The binder covered a surface of a probable bacterial endonuclease 4 that was made mostly of loops and mixed aromatic, polar and charged side chains. All structures and binding effects described here were computed, and none was measured.

Target sequence: MKYVGAHVSISGGVENAPQNAQAIGAKAFALFTKNQRQWTAKPITDAQIELFKRRMDEYGFVPEQTLPHDSYLINLGNPDAAKRQQSLDAFVDEMQRCAQLGLPLLNFHPGSHLRQVDEDQCLDLIVDSLNRALERTSGVVAVIENTAGQGSNLGYRFEHLAHIIAGVEDKSRIGVCLDTCHTFVAGYDLRTAEAYAKTMDTFEQVVGFSYLRGMHLNDSKPDLGAKVDRHHSLGAGKLGLETFRLIMNDGRLDGIPLILETIDESLWAQEIALLYAMQESP

Starting minibinder sequence: GIVLEIDGDLEDISYEFYLFLKNLLEFERDPEEIIEMIKLYLSTRGYDDDQVRVRFEPGRGSPPDWDDDDEDEVSFPIILPDRRYDVEARRVR

Modelled complex:
């Protein structure tokens, strides 16, 4: 079964996310566990936790199909040791917040080398940060998202994900999220059945579907290989609808969250319905 | 709207930056706090404080959607249920 949703707002508190997901007809959702205002946020109250979990159950949302995303301020590979420690402490807090809400996944971007260290050095710093974070936490899988490679961001090659996974000591605590826009603009084509199969075969060989814990479903304004991250509404970008039809009929993607991050949220309910309409009968 | 003048590349005025800023603006309306957080975000991407100037200007005609066809300029709207911000970033020397 496919679990499609979107990255919904937590305005008014995290306990509002399940209602916001229900309102758009989602079967899964992503959220931030705190606002992006500062490195630290108020603790989640027991009342918020209780209400969040009750609404999850009431609306039929499953924790394993919920995909929290960390703060964009976090850079686990920051070359500056003091700033990297700040990111590590924030990431630990994010993992603890996920655990408090009963959520077993935390999606994050690998990190940026800031043009101060080479890619392998930065990947090693990310690995060290992850191992320290996982040692201090329990019950949450760190889910690496592949990236477009814009700026100094790492994760635009499947080999970067494999490098990080190889260095993480507890393989049960690491996973991967594939973003369709990032994949495409990083140079992995998805637009035809042949191209899609080649990209997914490469992903299996380099990383492995056993690590795949979610996907982001975004069309792309830039073309293949542009290394520019610009999402578009489904069917309006350079990927087009065939990519998403292939995804909705790929049995390897059953049971994981498939999260829209398309630019026009007023279309999310329609895009969810469109994706489910693309499913073919067994 | 919100105007950024950056002494450096605009590579990090990405969709990730848009999502960060959209989430921030759901919770924060104080221009000084918003400016501080934008600078913080860019500092995590390697921009020094003196490379980035941020200010609020009176509203202008909004671009219809994301405009990044010029490597020296990026613009996009952030539309919230009760308000709108027009964001423009440009490279300066």
């Amino acid at each position: 079964m496919k679990y499609v949703g979107a990255h919904v707002s937590i305005s008014g508190g995290v306990e509002n996310a399940p209602q916001n997901a229900q309102a758009i007809g989602a079967k899964a959702f992503a959220l931030f566990t705190k606002n992006q205002r500062q490195w630290t946020a108020k603790p989640i109250t027991d009342a918020q936790i209780e209400l969040f979990k009750r609404r999850m159950d009431e609306y039929g949302f499953v924790p394993e199909q919920t995909l929290p995303h960390d703060s964009y301020l976090i850079n686990l590979g920051n070359p500056d040791a003091a700033k990297r420690q700040q990111s590590l402490d924030a990431f630990v807090d994010e993992m603890q917040r996920c655990a408090q809400l009963g959520l077993p996944l935390l999606n994050f971007h690998p990190g940026s080398h800031l043009r101060q260290v080479d890619e392998d050095q930065c990947l090693d710093l990310i690995v060290d940060s992850l191992n320290r974070a996982l040692e201090r936490t329990s019950g949450v899988v760190a889910v690496i998202e592949n990236t477009a490679g814009q700026g100094s961001n790492l994760g635009y090659r499947f080999e970067h994900l494999a490098h990080i996974i190889a260095g993480v000591e507890d393989k049960s605590r690491i996973g991967v999220c594939l973003d369709t826009c990032h994949t495409f603009v990083a140079g992995y084509d998805l637009r035809t059945a042949e191209a899609y199969a080649k990209t997914m075969d490469t992903f299996e060989q380099v990383v492995g579907f056993s690590y795949l814990r979610g996907m982001h479903l975004n069309d792309s304004k830039p073309d293949l290989g542009a290394k520019v991250d610009r999402h578009h509404s489904l069917g309006a970008g350079k990927l087009g609808l065939e990519t998403f039809r292939l995804i909705m009929n790929d049995g390897r993607l059953d049971g994981i969250p498939l999260i829209l991050e398309t630019i026009d949220e007023s279309l999310w309910a329609q895009e969810i319905a469109l994706l489910y309409a693309m499913q073919e009968s067994p | 709207g919100i105007v950024l003048e950056i002494d450096g590349d605009l590579e990090d005025i990405s969709y990730e930056f848009y999502l960060f800023l959209k989430n921030l603006l759901e919770f924060e309306r104080d221009p000084e706090e918003i400016i501080e957080m934008i600078k913080l975000y860019l500092s995590t991407r390697g921009y020094d404080d003196d490379q980035v100037r941020v200010r609020f200007e009176p509203g202008r005609g909004s671009p219809p959607d994301w405009d990044d066809d010029d490597e020296d300029e990026v613009s996009f709207p952030i539309i919230l249920p009760d308000r709108r911000y027009d964001v423009e970033a440009r490279r300066v020397r």

The binder's first helix lay against target Phe32, Gln36, Tyr72 and Ile263, and its second against target Arg37, Trp39 and Leu73. Each variant was compared with the working design, the best obtained up to that point.

## Variant 1

Mutating binder Glu16 to Tyr and Glu26 to Gln was predicted to be neutral. In the first helix, Tyr16 gave up glutamate's hydrogen bond to target His109 but packed against Tyr72, His109 and His182. Gln26 lost the hydrogen bond to target Ser9. Added aromatic contact may have offset these losses.

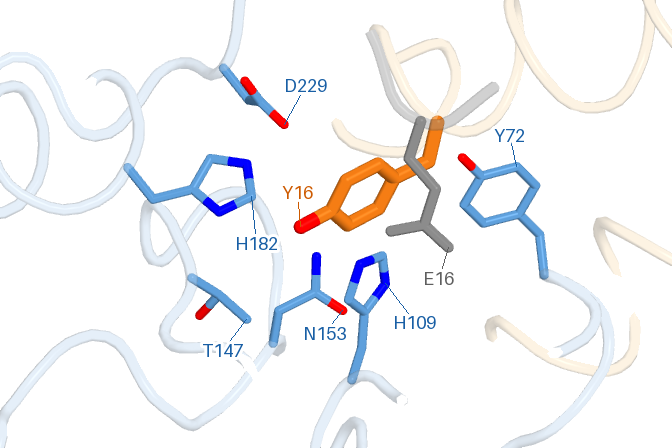
Glu16 to Tyr near target Tyr72, His109 and His182, with the old side chain gray, the new one orange and target residues blue. In every panel, a dashed line is a polar contact in that particular model; the text goes by what most predictions agree on, which may be fewer bonds.

## Variant 2

Leu19 to Tyr with Leu40 to Phe was expected neither to help nor to hurt. Leu19 had touched only target Tyr72; tyrosine also reached Phe32 and His7, hydrogen bonding to the latter's backbone. In the second helix, Phe40 added target Trp39 to the existing Leu73 contact. Both rings fitted without evident benefit.

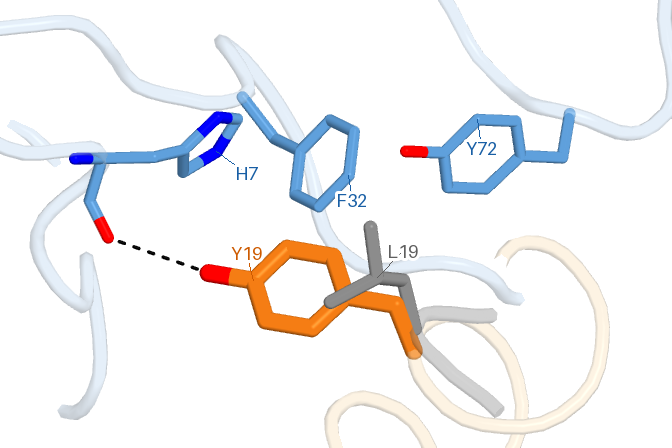
Leu19 to Tyr beside target His7, Phe32 and Tyr72.

## Variant 3

Ile13 to Glu with Phe20 to Arg was predicted to impair binding severely. Ile13, in a loop, had made no stable contact, whereas Phe20 had rested against target Gln36, Tyr72 and Leu73. Placing a charge on that largely nonpolar patch was a plausible cause, but the variant could not be positioned reliably, and either mutation might have contributed.

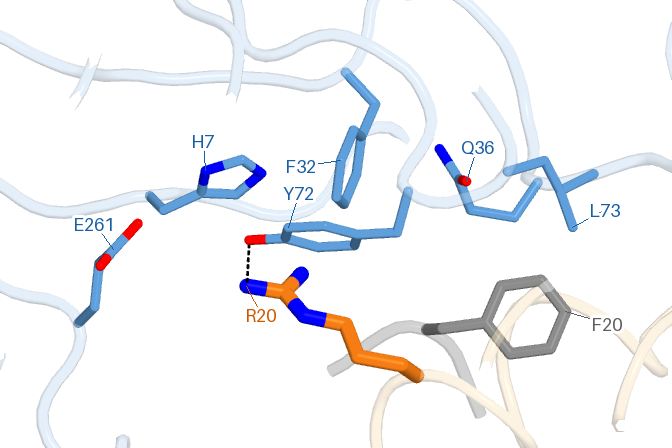
Phe20 to Arg, shown with target Gln36, Tyr72 and Leu73.

## Variant 4

With Ser14 to Asn and Tyr41 to His, the modelled interaction stayed about as strong. Asn14, like serine, only grazed the target. The smaller His41 largely withdrew from target Tyr72 and Leu73. Binder Phe20 also lost those partners and Tyr18 left target Ile263, while Leu19 gained target Phe32. These changes did not explain the absence of a penalty.

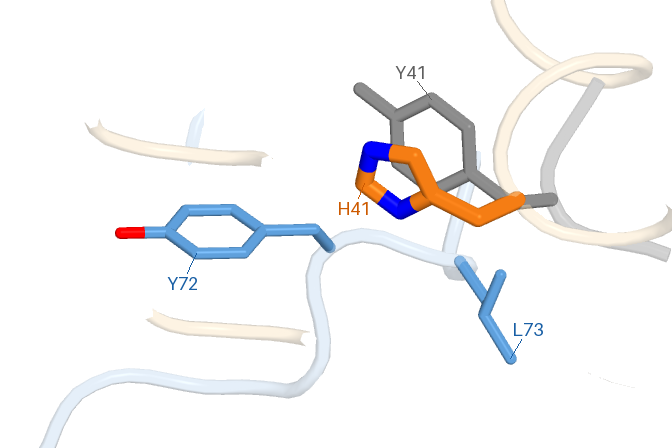
Tyr41 to His beside target Tyr72 and Leu73.

## Variant 5

Glu11 to Asp with Leu19 to Arg was predicted to improve binding. The shorter loop residue Asp11 kept a backbone hydrogen bond to target Gln150 but lost the Arg115 salt bridge and Gly151 contact. Arg19 retained packing on target Tyr72 and also packed against and hydrogen bonded to His7. Its long chain and polar tip may have suited this site, although neither mutation was tested alone. This variant became the working design.

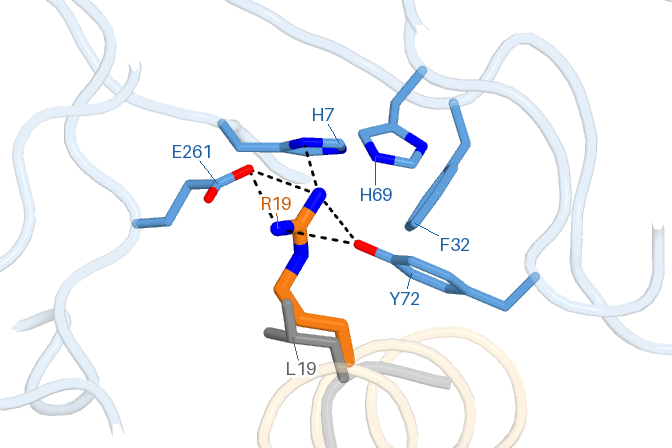
Leu19 to Arg among target His7, Phe32, Tyr72 and Glu261.

## Variant 6

Asp68 to Asn with Glu73 to Tyr was expected to reduce affinity sharply. The loop residue Asp68 had formed salt bridges with target Lys221 and Arg230; uncharged asparagine made no lasting contact, nor did either residue at strand position 73. The binder shifted, and its Phe20 and Asn23 lost packing. Removing the charge may have loosened the loop, though a structural effect of Tyr73 remained possible.

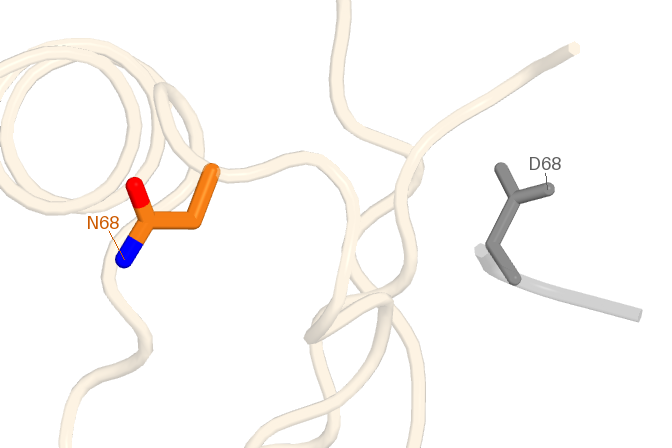
Asp68 to Asn, with the old binder laid onto the new pose and no target residue near enough to draw.

## Variant 7

After Glu16 to Met and Tyr18 to Ile, the modelled interaction became much weaker. Met16 still packed on target Tyr72 and His109 but lacked the hydrogen bond, and Ile18 lost tyrosine's contact with target Ile263. Target Arg230 released binder Ile13 and Asp68, pairing with Asp69 instead. Variant 1 had tolerated losing the His109 bond, which cast suspicion on Ile18, although variant 4 had tolerated losing the Ile263 contact.

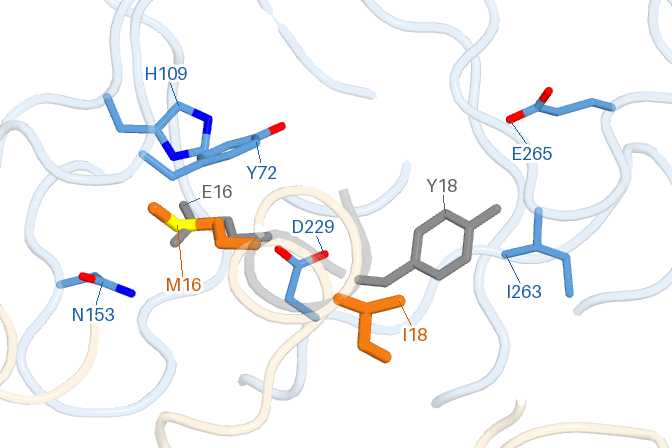
Glu16 to Met and Tyr18 to Ile near target Tyr72, His109 and Ile263.

## Variant 8

Glu33 to Lys with Asp72 to Asn was predicted to leave binding essentially unchanged. Neither position, in the second helix and a loop respectively, engaged the target before or after. Elsewhere, binder Leu40 gained packing on target Trp39 and binder Glu26 lost its bond to target Ser9.

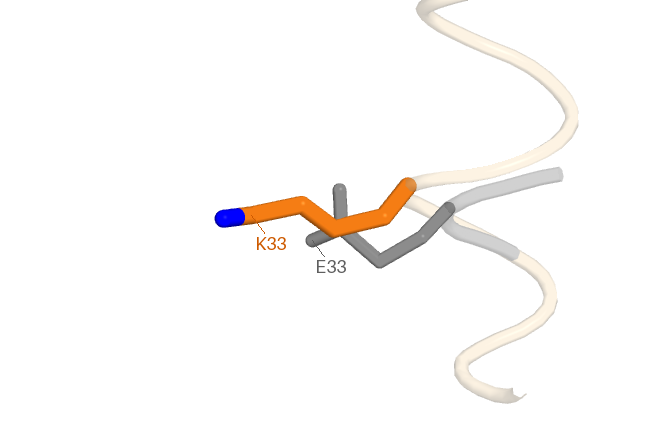
Glu33 to Lys, with no target residue close enough to show.

## Variant 9

No appreciable change in affinity was expected from Glu16 to Arg with Asn23 to Gln. Despite the reversed charge, Arg16 still hydrogen bonded to target His109, and added bonds to the backbone of Tyr72 and Ile74. Gln23 kept packing on target Phe32 and Gln36 but lost the bond to the Gln36 backbone. Binder Arg45 traded the target's Tyr72 backbone for Ser112. Gains and losses may have cancelled.

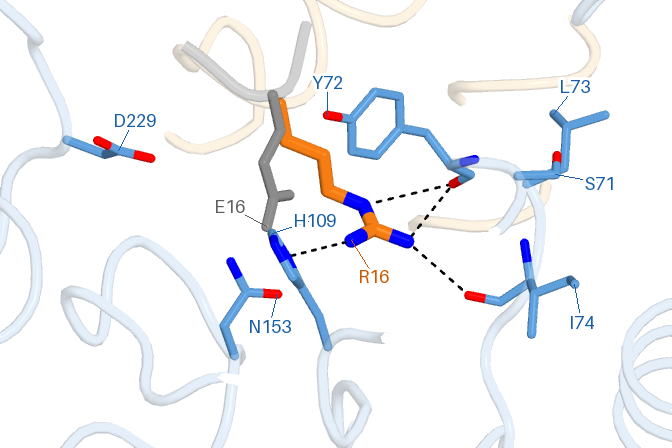
Glu16 to Arg near target Tyr72, Ile74 and His109.

## Variant 10

Leu42 to Phe with Asp69 to Glu was predicted to be beneficial. Neither position contacted the target consistently in either form, so contacts offered no explanation. Phe42 might have altered packing around the second helix, or Glu69 the shape of its acidic loop. Both mutations were carried into the working design.

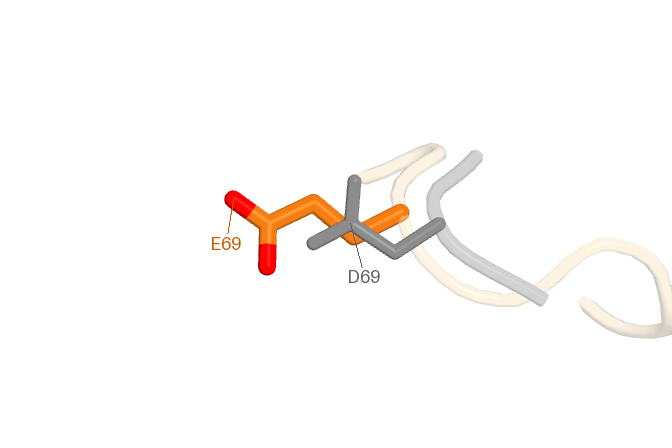
Asp69 to Glu, with no target residue within drawing range.

## Variant 11

Phe20 to Ile with Glu33 to Lys was expected to hurt considerably. Ile20 still touched target Gln36, Tyr72 and Leu73, and Lys33 remained off the interface. Binder Leu10, Asp11 and Ser14 lost contacts with target Arg230, Val228 and Gln150, respectively, although Asp11 and Arg19 gained hydrogen bonds. Because Lys33 had been tolerated in variant 8, Ile20 was the likelier cause; a branched side chain may have fitted this patch less well than a flat ring.

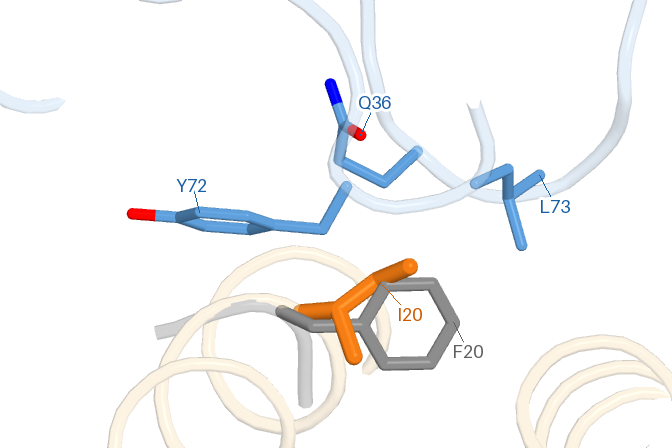
Phe20 to Ile against target Gln36, Tyr72 and Leu73.

## Variant 12

Asp65 to Pro with Ile78 to Val had a neutral predicted effect. These loop and strand positions formed no persistent target contacts before or after mutation.

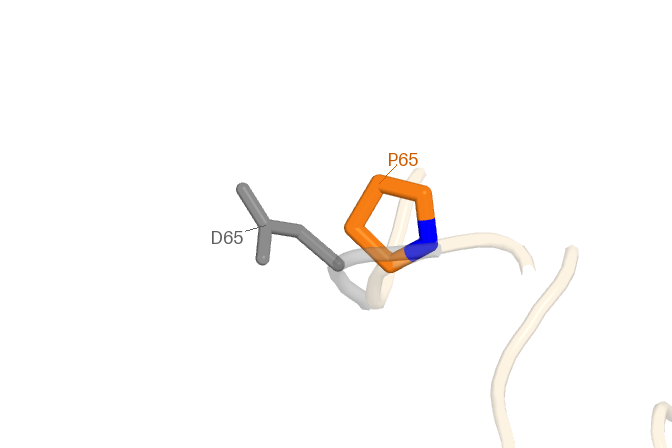
Asp65 to Pro, with no target residue near enough to include.

## Variant 13

Leu4 to Ile with Glu36 to Ser left the modelled interaction much as it was. Both positions, in the first strand and second helix, stayed off the interface.

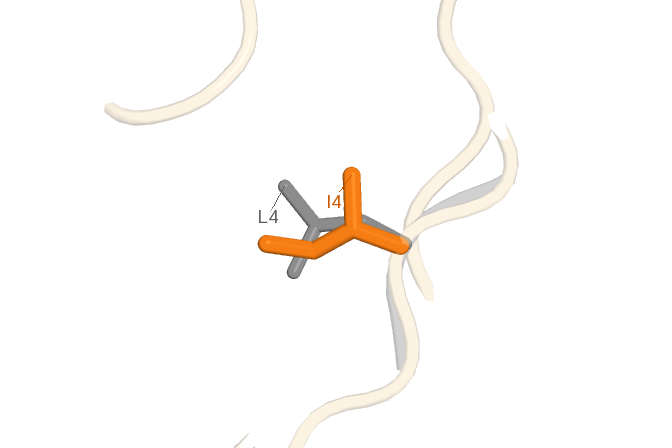
Leu4 to Ile, with no target residue close enough to appear.

## Variant 14

Trp66 to Gln with Val74 to Tyr was expected to make little difference to affinity. Gln66 surrendered most of tryptophan's packing on target Lys221, Arg230 and Ile263, and binder Asp68 lost its salt bridges. On the neighbouring strand, Tyr74 hydrogen bonded to target Lys221 and packed on Arg230, which valine had only brushed. It may have compensated for the loop.

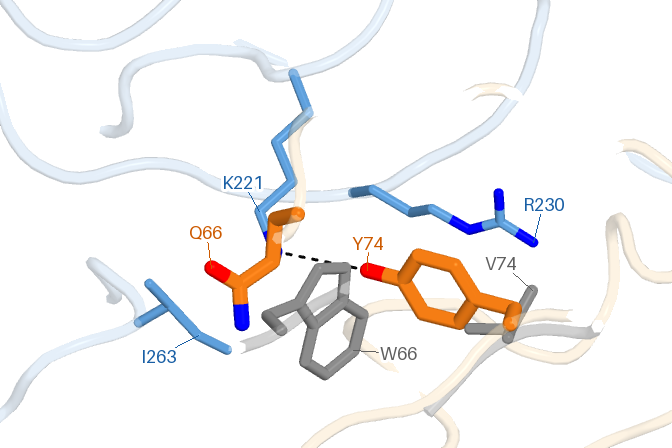
Trp66 to Gln and Val74 to Tyr beside target Lys221, Arg230 and Ile263.

## Variant 15

Arg19 to Ser with Asp68 to Glu was predicted to be neutral. Ser19 kept only target Tyr72, losing His7, Phe32 and a salt bridge to Glu265. Glu68 preserved the salt bridge to target Arg230 but merely packed against Lys221. Binder Tyr18 gained a hydrogen bond to the backbone of target Ile263, while Tyr15 lost one to that of Glu261. Arg19 thus appeared replaceable in this background.

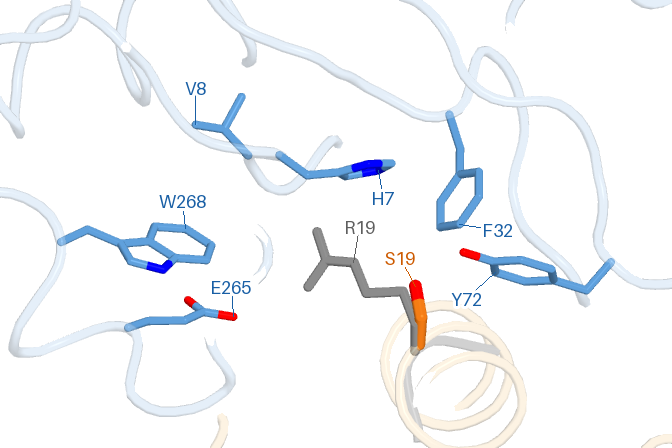
Arg19 to Ser near target His7, Phe32, Tyr72 and Glu265.

## Final design and target preferences

Variant 10 was the best overall, carrying Glu11 to Asp, Leu19 to Arg, Leu42 to Phe and Asp69 to Glu. Its interface was modelled with confidence, and it was predicted to bind far better than the starting design.

Final sequence: GIVLEIDGDLDDISYEFYRFLKNLLEFERDPEEIIEMIKLYFSTRGYDDDQVRVRFEPGRGSPPDWDDEDEDEVSFPIILPDRRYDVEARRVR

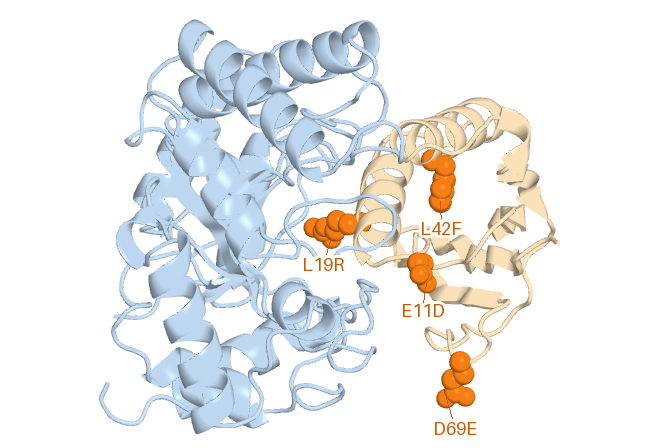
The final complex, with the target pale blue, the binder pale orange and side chains differing from the start as orange spheres.

The predictions favored an aromatic first helix, with Phe20 against target Gln36, Tyr72 and Leu73 and, less certainly, Tyr18 against target Ile263. Binder Tyr15 on target Asp229 and His231, and Phe27 on target Ile10 and Asn35, also carried the interface but were never varied. Position 16 accepted glutamate, tyrosine or arginine, all capable of hydrogen bonding, and position 19 tolerated large or small side chains.

Target Lys221 and Arg230 appeared to need a binder partner, either an acid at position 68 or possibly tyrosine at 74. The predictions also favored retaining Asp11 with Arg19, and Phe42 with Glu69. They argued against arginine or isoleucine at 20, isoleucine at 18 and asparagine at 68, although each was tested only alongside another mutation.